# A nanobody against a mycobacterial cupin domain

The surface covered by this nanobody was a patch of β-strands and neighboring loops on a ChrR-like cupin domain-containing protein from Mycobacteriaceae. All structures and outcomes here were predicted by a model, and none came from experiment.

Target sequence: MAKFVTTQDQRWASAYLAGFNVEECRLWDKGNLFAGIFKLPKGFVFPHHSHRSWVQIFVLDGQIRVDLDGHEPKSISAGGYYFVEPGDPHVETVEEDLTAFVTTAENREALNEAFI

Starting nanobody: QVQLVESGGGLVQAGGSLRLSCAASGRTGNTIMMGWFRQAPGKERESVAAITLDLDVAHYADSVKGRFTISRDNSKNTVYLQMNSLKPEDTAVYYCAAFTRDYGDTYKIGAYWGQGTQVTVSS

Folding the sequences together gives this model.
Amino acid sequence: MAKFVTTQDQRWASAYLAGFNVEECRLWDKGNLFAGIFKLPKGFVFPHHSHRSWVQIFVLDGQIRVDLDGHEPKSISAGGYYFVEPGDPHVETVEEDLTAFVTTAENREALNEAFI
Amino acid sequence: QVQLVESGGGLVQAGGSLRLSCAASGRTGNTIMMGWFRQAPGKERESVAAITLDLDVAHYADSVKGRFTISRDNSKNTVYLQMNSLKPEDTAVYYCAAFTRDYGDTYKIGAYWGQGTQVTVSS
């Protein structure tokens, strides 16, 4: 059965991510896949961490800088995305108020950060 | 390359205040973020407060917003955590952390942690 979610149907809630309260709109959390939209204010930083599963982040609005170990820092703006493998250490800094579409394997908890 | 020394922990009554300090030394010029983390017995380490050094913006866990303030003194390479209106659930070991990036070689990210300072809040 098809599901339709317009912007008016989006349900936004406060959620914990890396110990910080963020705005989260859950889109899908079953079948070994999580998908959601997150809003993060400018200046928000995710300290050095990794995830147990892959994570894909697609920027819908704003800009985020990604410091991935061994790579030149990259700033990703609307229309771009980045992808991290399980265990890849990184730091993220929100450079402009961010709206991002995020997917990961398993479930929402796989998105939780292991600070290292 | 970075050494962190925490101070200011202790025992305090609920409603009281403490001020934690974290002095950074060594090669501090490549630091991109500093922050405070805490770990209560049987729980995972969690972020409490962080400050970006290039954007100069502070962020707080919801559980401490309005009660804790992170600040820094650039002339002394020191960050502070002012903890007011303390509650028993704030009881934990508090860690200072610094994250660095090597701009001149491999872009390697360094993570440095202090030894931790105990904060105990009695009812």

Numbering is sequential along each chain. Each round mutated the nanobody and compared the result with the reference, the best design so far. The starting design could not be placed reliably on the target, so its residues had no assignable contacts.

## The three binding loops

Round 1 made G110Y, putting an aromatic ring on a CDR3 glycine. It came out behind in the prediction. The binding mode remained uncertain, leaving no contacts to explain why.

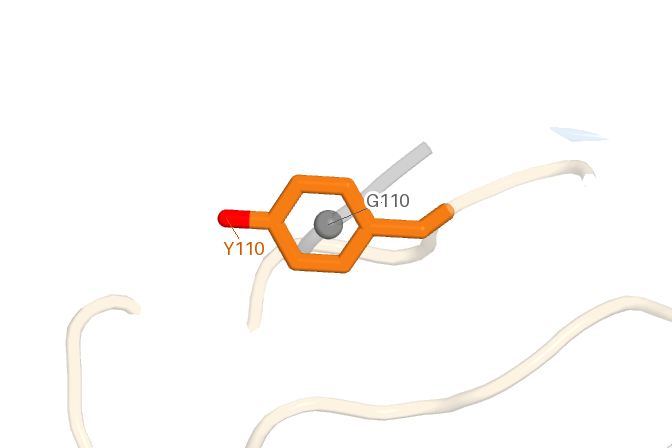
G110Y, with no target residue near enough to draw; close-ups show old side chains in gray, new ones in orange and target residues in blue. Only one of the repeated predictions is pictured each time, with dashes for its possible hydrogen bonds; the text counts only contacts that most of the models share.

Round 2 combined I32Q, a polar replacement in CDR1, with Y107F, which removed a CDR3 hydroxyl. The pair was computed to be unfavorable. No dependable pose emerged, and neither mutation could be singled out.

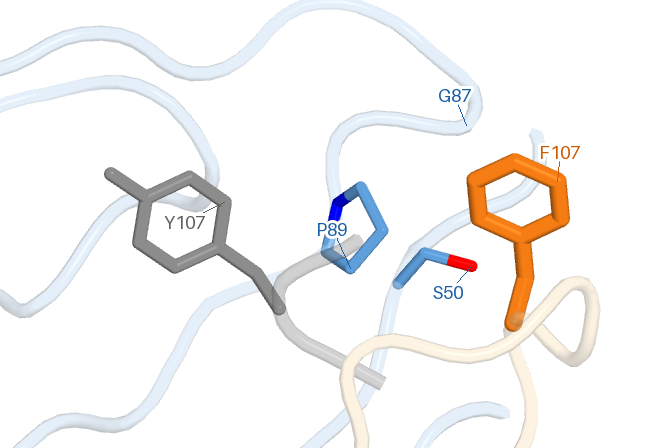
Y107F, with the old binder overlaid on the new pose, near target Ser50, Gly87 and Pro89.

Y107S, in round 3, removed that tyrosine's ring. This design also came out behind, with its placement unresolved.

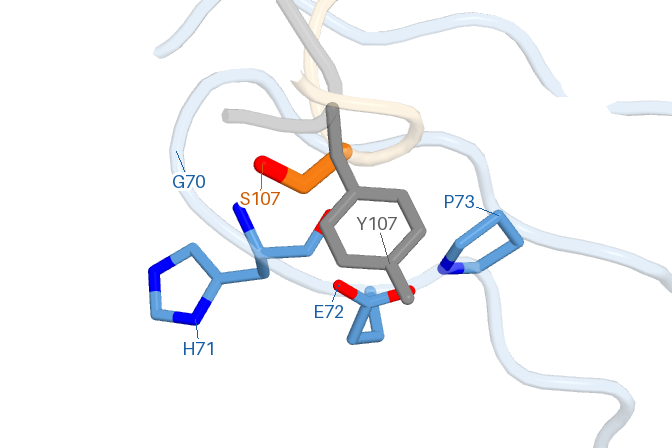
Y107S with target Gly70, His71, Glu72 and Pro73.

Round 4 made CDR2 more hydrophobic through D54V and V57I. The prediction put it behind the start and offered no trustworthy interface to interpret.

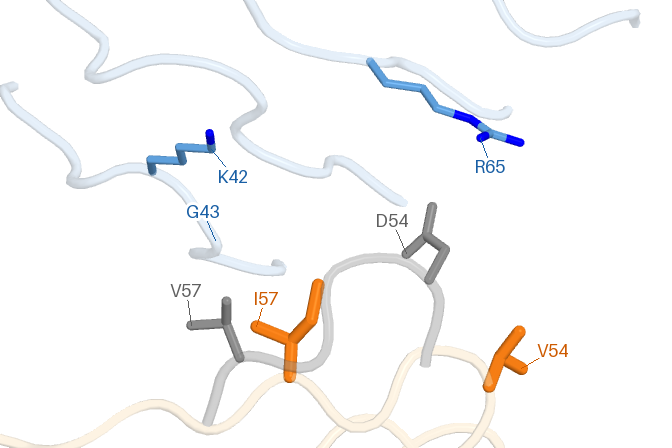
D54V and V57I with target Lys42, Gly43 and Arg65.

In round 5, F99I exchanged a CDR3 ring for a branched side chain. It came out about level, still without a settled pose, and the start remained the reference.

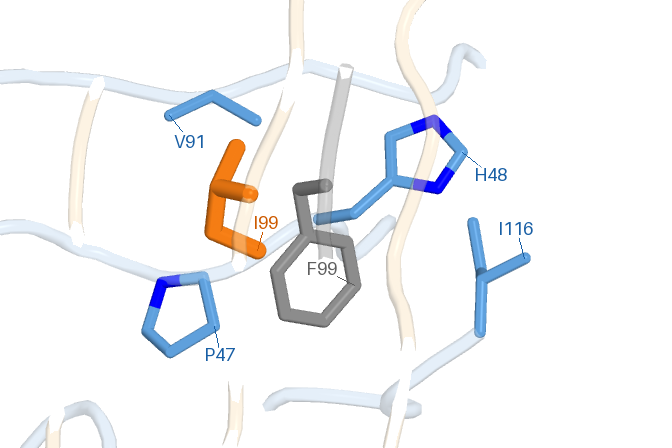
F99I with target Pro47, His48, Val91 and Ile116.

Round 6 shortened a CDR1 side chain with M33A and added a CDR3 hydroxyl with F99Y. The pair came out far ahead in the prediction and became the reference. The pose was now well defined, with Ala33 against target Val45 and Tyr99 against target Pro47, His48 and Val91. The smaller alanine may have let this largely hydrophobic patch approach the tyrosine ring, but neither mutation was tested alone.

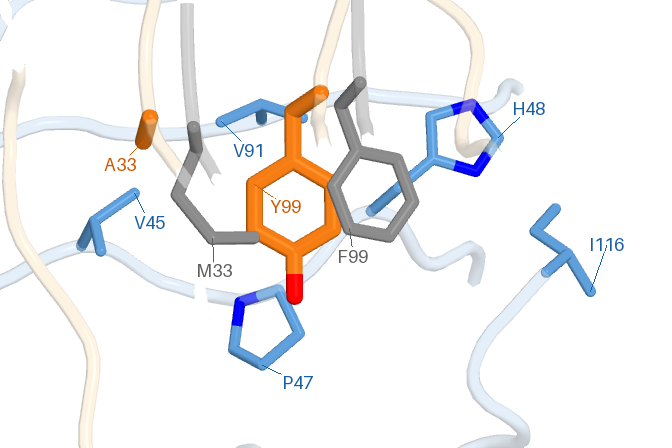
M33A and F99Y with target Val45, Pro47, His48, Val91 and Ile116.

## CDR3 beside target His48 and Glu72

Round 7 made A111D, where the alanine had rested against target His48. It was computed to be strongly unfavorable. Asp111 hydrogen-bonded to His48, but binder Ile109 lost its backbone hydrogen bond to that histidine, and binder Tyr99 left target Val91. The carboxylate may have disturbed a snug arrangement, at a cost that new contacts with target Gly70 did not repay.

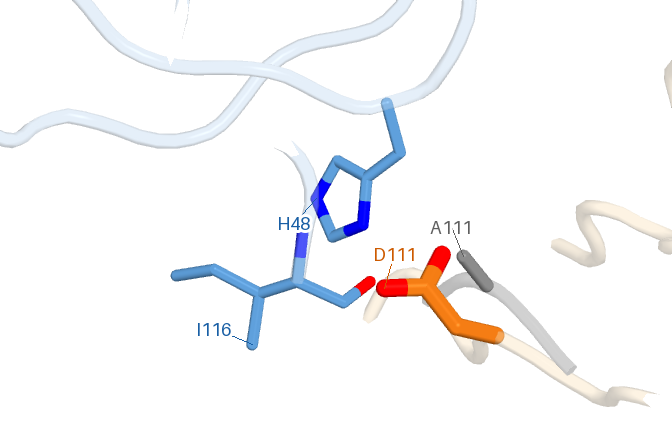
A111D with target His48 and Ile116.

Round 8 tried Y107R. The tyrosine had lain along target His71 and Glu72, hydrogen-bonding to Glu72 and, backbone to backbone, to Gly70. The variant came out far behind. Arg107 kept the backbone bond and formed a salt bridge with Glu72, yet binder Ile32 and Ile109 both lost target Val91, and Ile109 lost its bond to His48. An exposed salt bridge was probably a poor exchange for a ring that helped seat the loop.

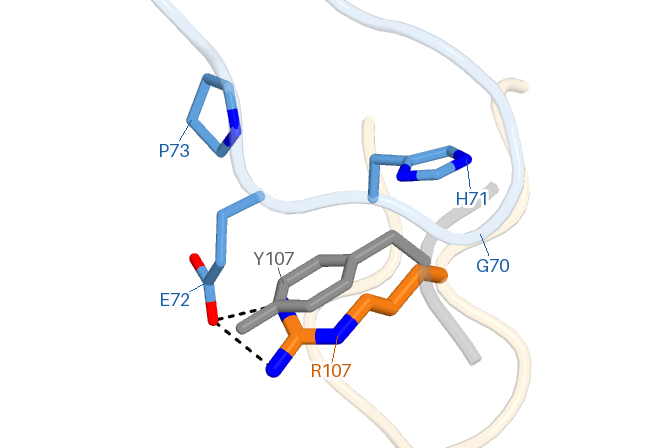
Y107R with target Gly70, His71, Glu72 and Pro73.

## The surface around target Val45 and Val91

Round 9 paired T52S with G110Y. Thr52 had sat against target Gly43 and Val45, while Gly110 grazed His48. The prediction placed this design far behind. Ser52 only brushed the surface, Tyr110 found no lasting partner, and binder Ile32 lost target Val91. Either the missing methyl group or the bulk replacing glycine could have been responsible.

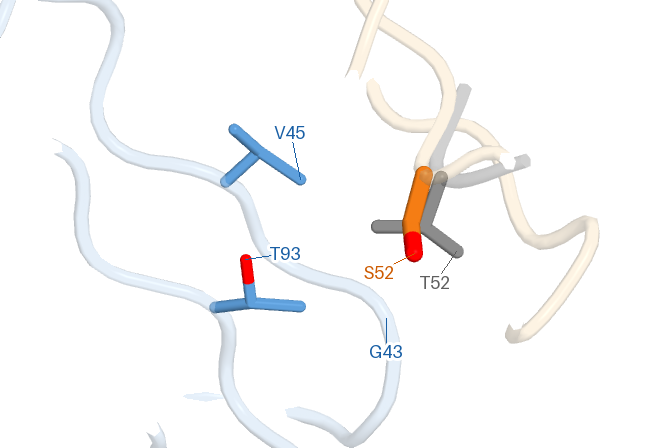
T52S with target Gly43, Val45 and Thr93.

Round 10 combined T52I, at the same Gly43 and Val45 contact, with T106G, at a residue lacking a steady partner. Together they were computed to be highly unfavorable. Ile52 reached target Thr93 as well, and Gly106 skimmed Gly70 and His71. Binder His59 lost its packing and hydrogen bond with target Val45, and binder Val57 left Gly43. The larger side chain may have shifted CDR2, though its effect was not isolated.

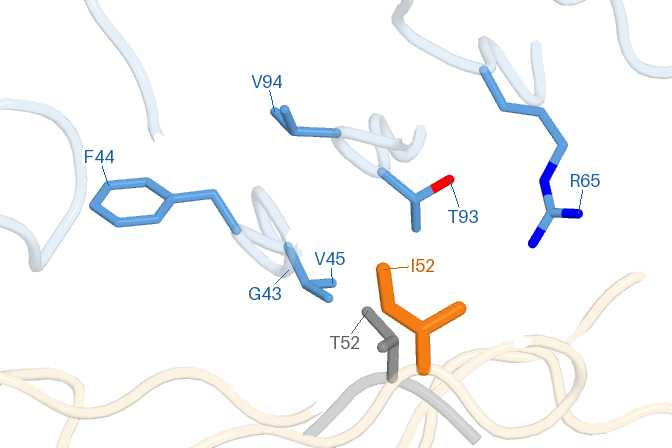
T52I with target Gly43, Phe44, Val45, Arg65, Thr93 and Val94.

Round 11 made Y99M and I109Y. Tyr99 had covered target Pro47, His48 and Val91. Ile109 had nestled among target His48, Asp67, His90 and Val91, with backbone hydrogen bonds to His48 and Asp69. The variant came out far behind and could no longer be positioned reliably. Reshaping both of these central side chains probably spoiled the fit.

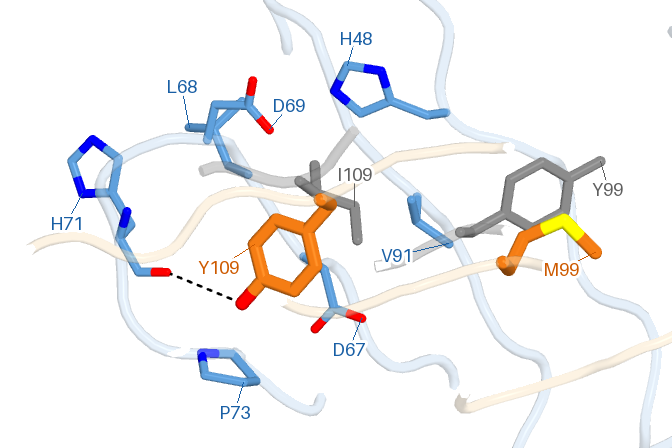
Y99M and I109Y with target His48, Asp67, Leu68, Asp69, His71, Pro73 and Val91.

In round 12, T52E put a charge where threonine had met target Gly43 and Val45, and Y99N replaced the ring beside Pro47, His48 and Val91. The computed result was very unfavorable, again without a credible pose. These mostly nonpolar surfaces likely offered the polar groups little in return for shedding water.

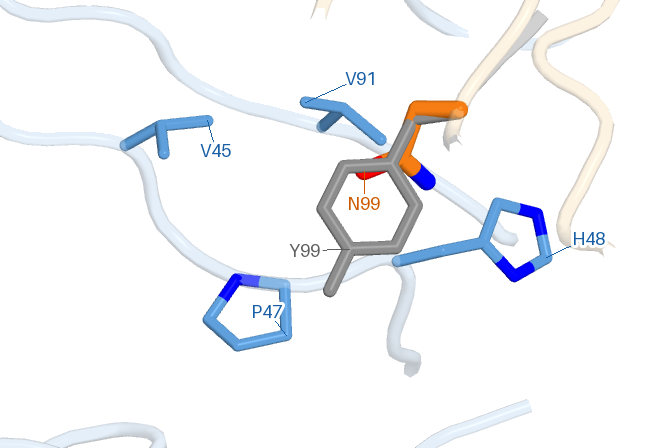
Y99N, with the variant overlaid on the earlier pose, beside target Val45, Pro47, His48 and Val91.

Round 13 joined I32V with L55F. Ile32 had contacted target Val91, while Leu55 lightly touched Gly43 and the stretch from Thr93 to Glu95. This pair came out far behind in the prediction. Phe55 settled against target Lys42, Gly43, Thr93 and Glu95, but Val32 merely grazed Arg65, and binder His59 lost target Val45. Added packing at the rim apparently could not replace the lost central contacts.

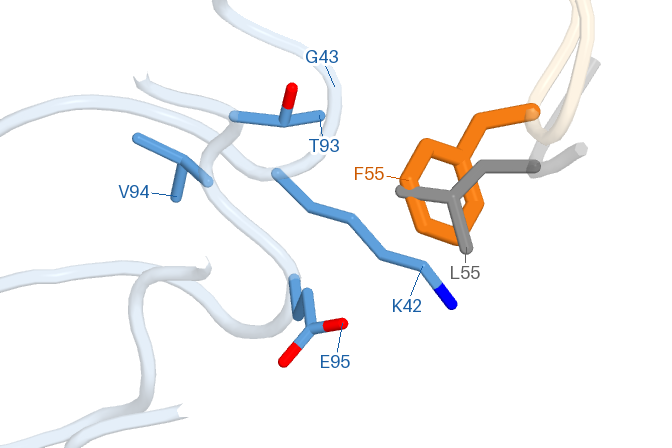
L55F with target Lys42, Gly43, Thr93, Val94 and Glu95.

## CDR2 and its partners in CDR3

Round 14 made T52P alone, replacing the threonine against target Gly43 and Val45. It was computed to be favorable and became the reference. Pro52 kept those contacts and added Thr93, while binder Ala50 gained target Val45 and binder Ile32 gained Asp67. Binder Asp54 also drew near the like-charged target Glu95. Isoleucine had reached Thr93 too, with the same losses at binder Val57 and His59 seen here, so contacts alone did not explain the gain. Proline's compact, rigid ring may have steadied the loop.

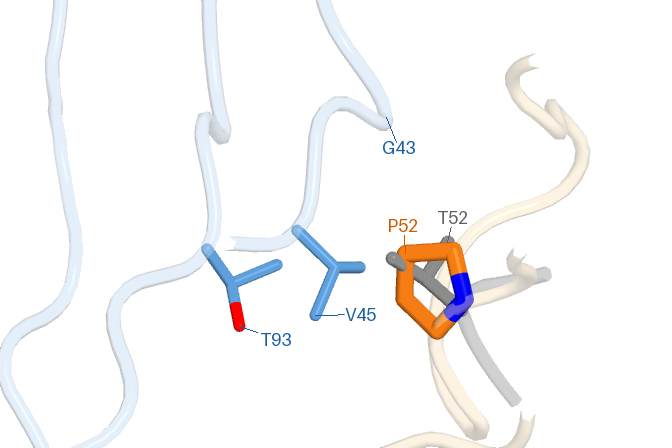
T52P with target Gly43, Val45 and Thr93.

Round 15 combined L53W with T106G. Leu53 had no persistent target contact, and Thr106 now shared a backbone hydrogen bond with target Gly70. The design came out ahead and took over as the reference. Trp53 likewise had no steady partner, Gly106 only skimmed Gly70 and His71, and binder Ile109 lost target His90. The contacts did not account for the improvement, which may have arisen from loop shape. T106G had also been part of round 10, so it was no guarantee of a gain.

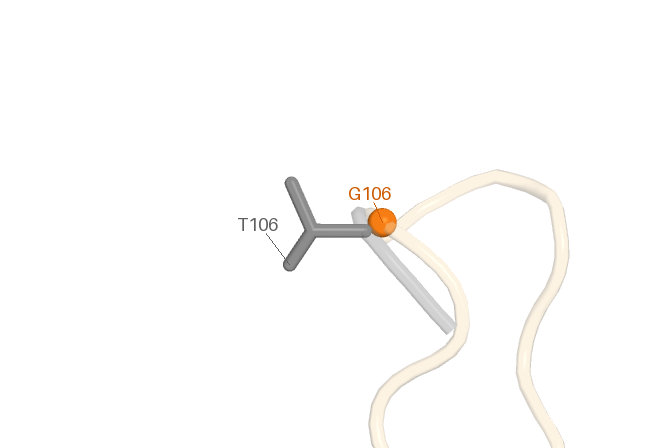
T106G, with no target residue near enough to draw.

Round 16 made A50G and Y99I, where Ala50 had touched target Val45 and Tyr99 had spanned Pro47, His48 and Val91. The pair was computed to be markedly unfavorable. Gly50 lost steady contact, and Ile99 kept Pro47 and Val91 but missed His48. Binder Ile32 left target Val91, and the backbone bond to target Gly70 passed from binder Tyr107 to Gly106. Both smaller side chains plausibly left the interface less well filled.

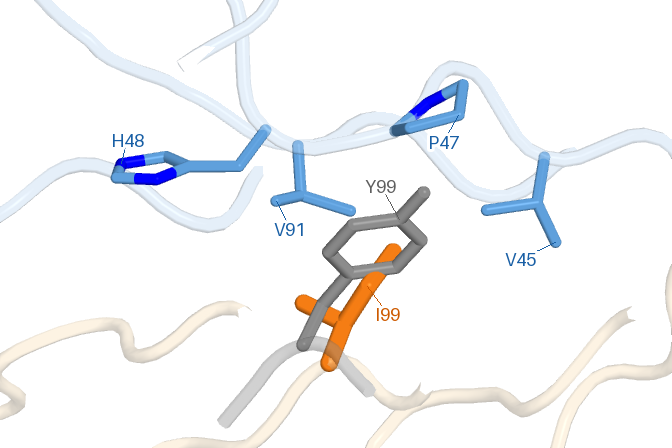
Y99I with target Val45, Pro47, His48 and Val91.

Round 17 tested I51L and L55G. Ile51 had grazed target Val45, and Leu55 had brushed Lys42, Gly43 and Thr93 through Glu95. The prediction put the variant behind. Leu51 kept its light touch, Gly55 had no lasting contact, and binder Asp62 lost its packing against target Asn21. A more flexible CDR2 was one possible cause.

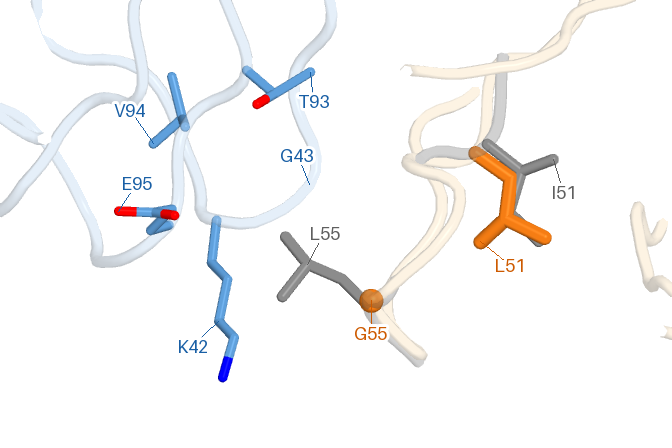
I51L and L55G with target Lys42, Gly43, Thr93, Val94 and Glu95.

## The interface as a whole

The best design was that of round 15, carrying M33A, T52P, L53W, Y99Y's parent change aside, as listed in full here: M33A, T52P, L53W, F99Y and T106G. It came out far ahead of the start, with a confidently modelled interface.

Final nanobody: QVQLVESGGGLVQAGGSLRLSCAASGRTGNTIAMGWFRQAPGKERESVAAIPWDLDVAHYADSVKGRFTISRDNSKNTVYLQMNSLKPEDTAVYYCAAYTRDYGDGYKIGAYWGQGTQVTVSS

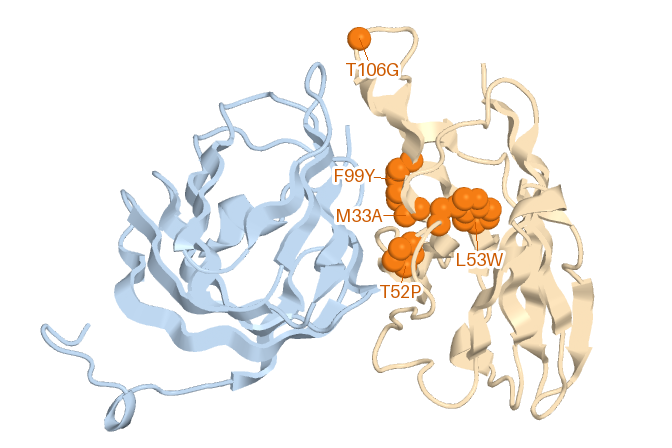
The final complex, with the target in pale blue, the binder in pale orange and the side chains that differ from the start as orange spheres.

The predictions favored compact nonpolar side chains over target Val45, supplied by binder Ala33, Ala50 and Pro52. Beside them, they favored tyrosine at binder position 99 across target Pro47, His48 and Val91, with Ile32 also on Val91 and a small alanine at 111 against His48. Binder Ile109 lay against target His48 and Asp67 through Asp69, while Tyr107 followed His71 through Pro73, and both added backbone hydrogen bonds. The preferences at positions 52, 107 and 111 rested on single mutations, whereas the others were less certain.

Polar contacts lined the edges, where binder Asp54 formed a salt bridge with target Arg65, and binder Arg101 formed one with target Asp67 despite lying near Arg65. Binder Asp62 hydrogen-bonded to target Asn21, and binder Ser47 and His59 covered target Phe20.

The predictions argued against a charge at 107 or 111, and against pairs of mutations that shrank or polarized the central side chains. A new hydrogen bond or salt bridge did not pay when packing around target Val91 was lost with it.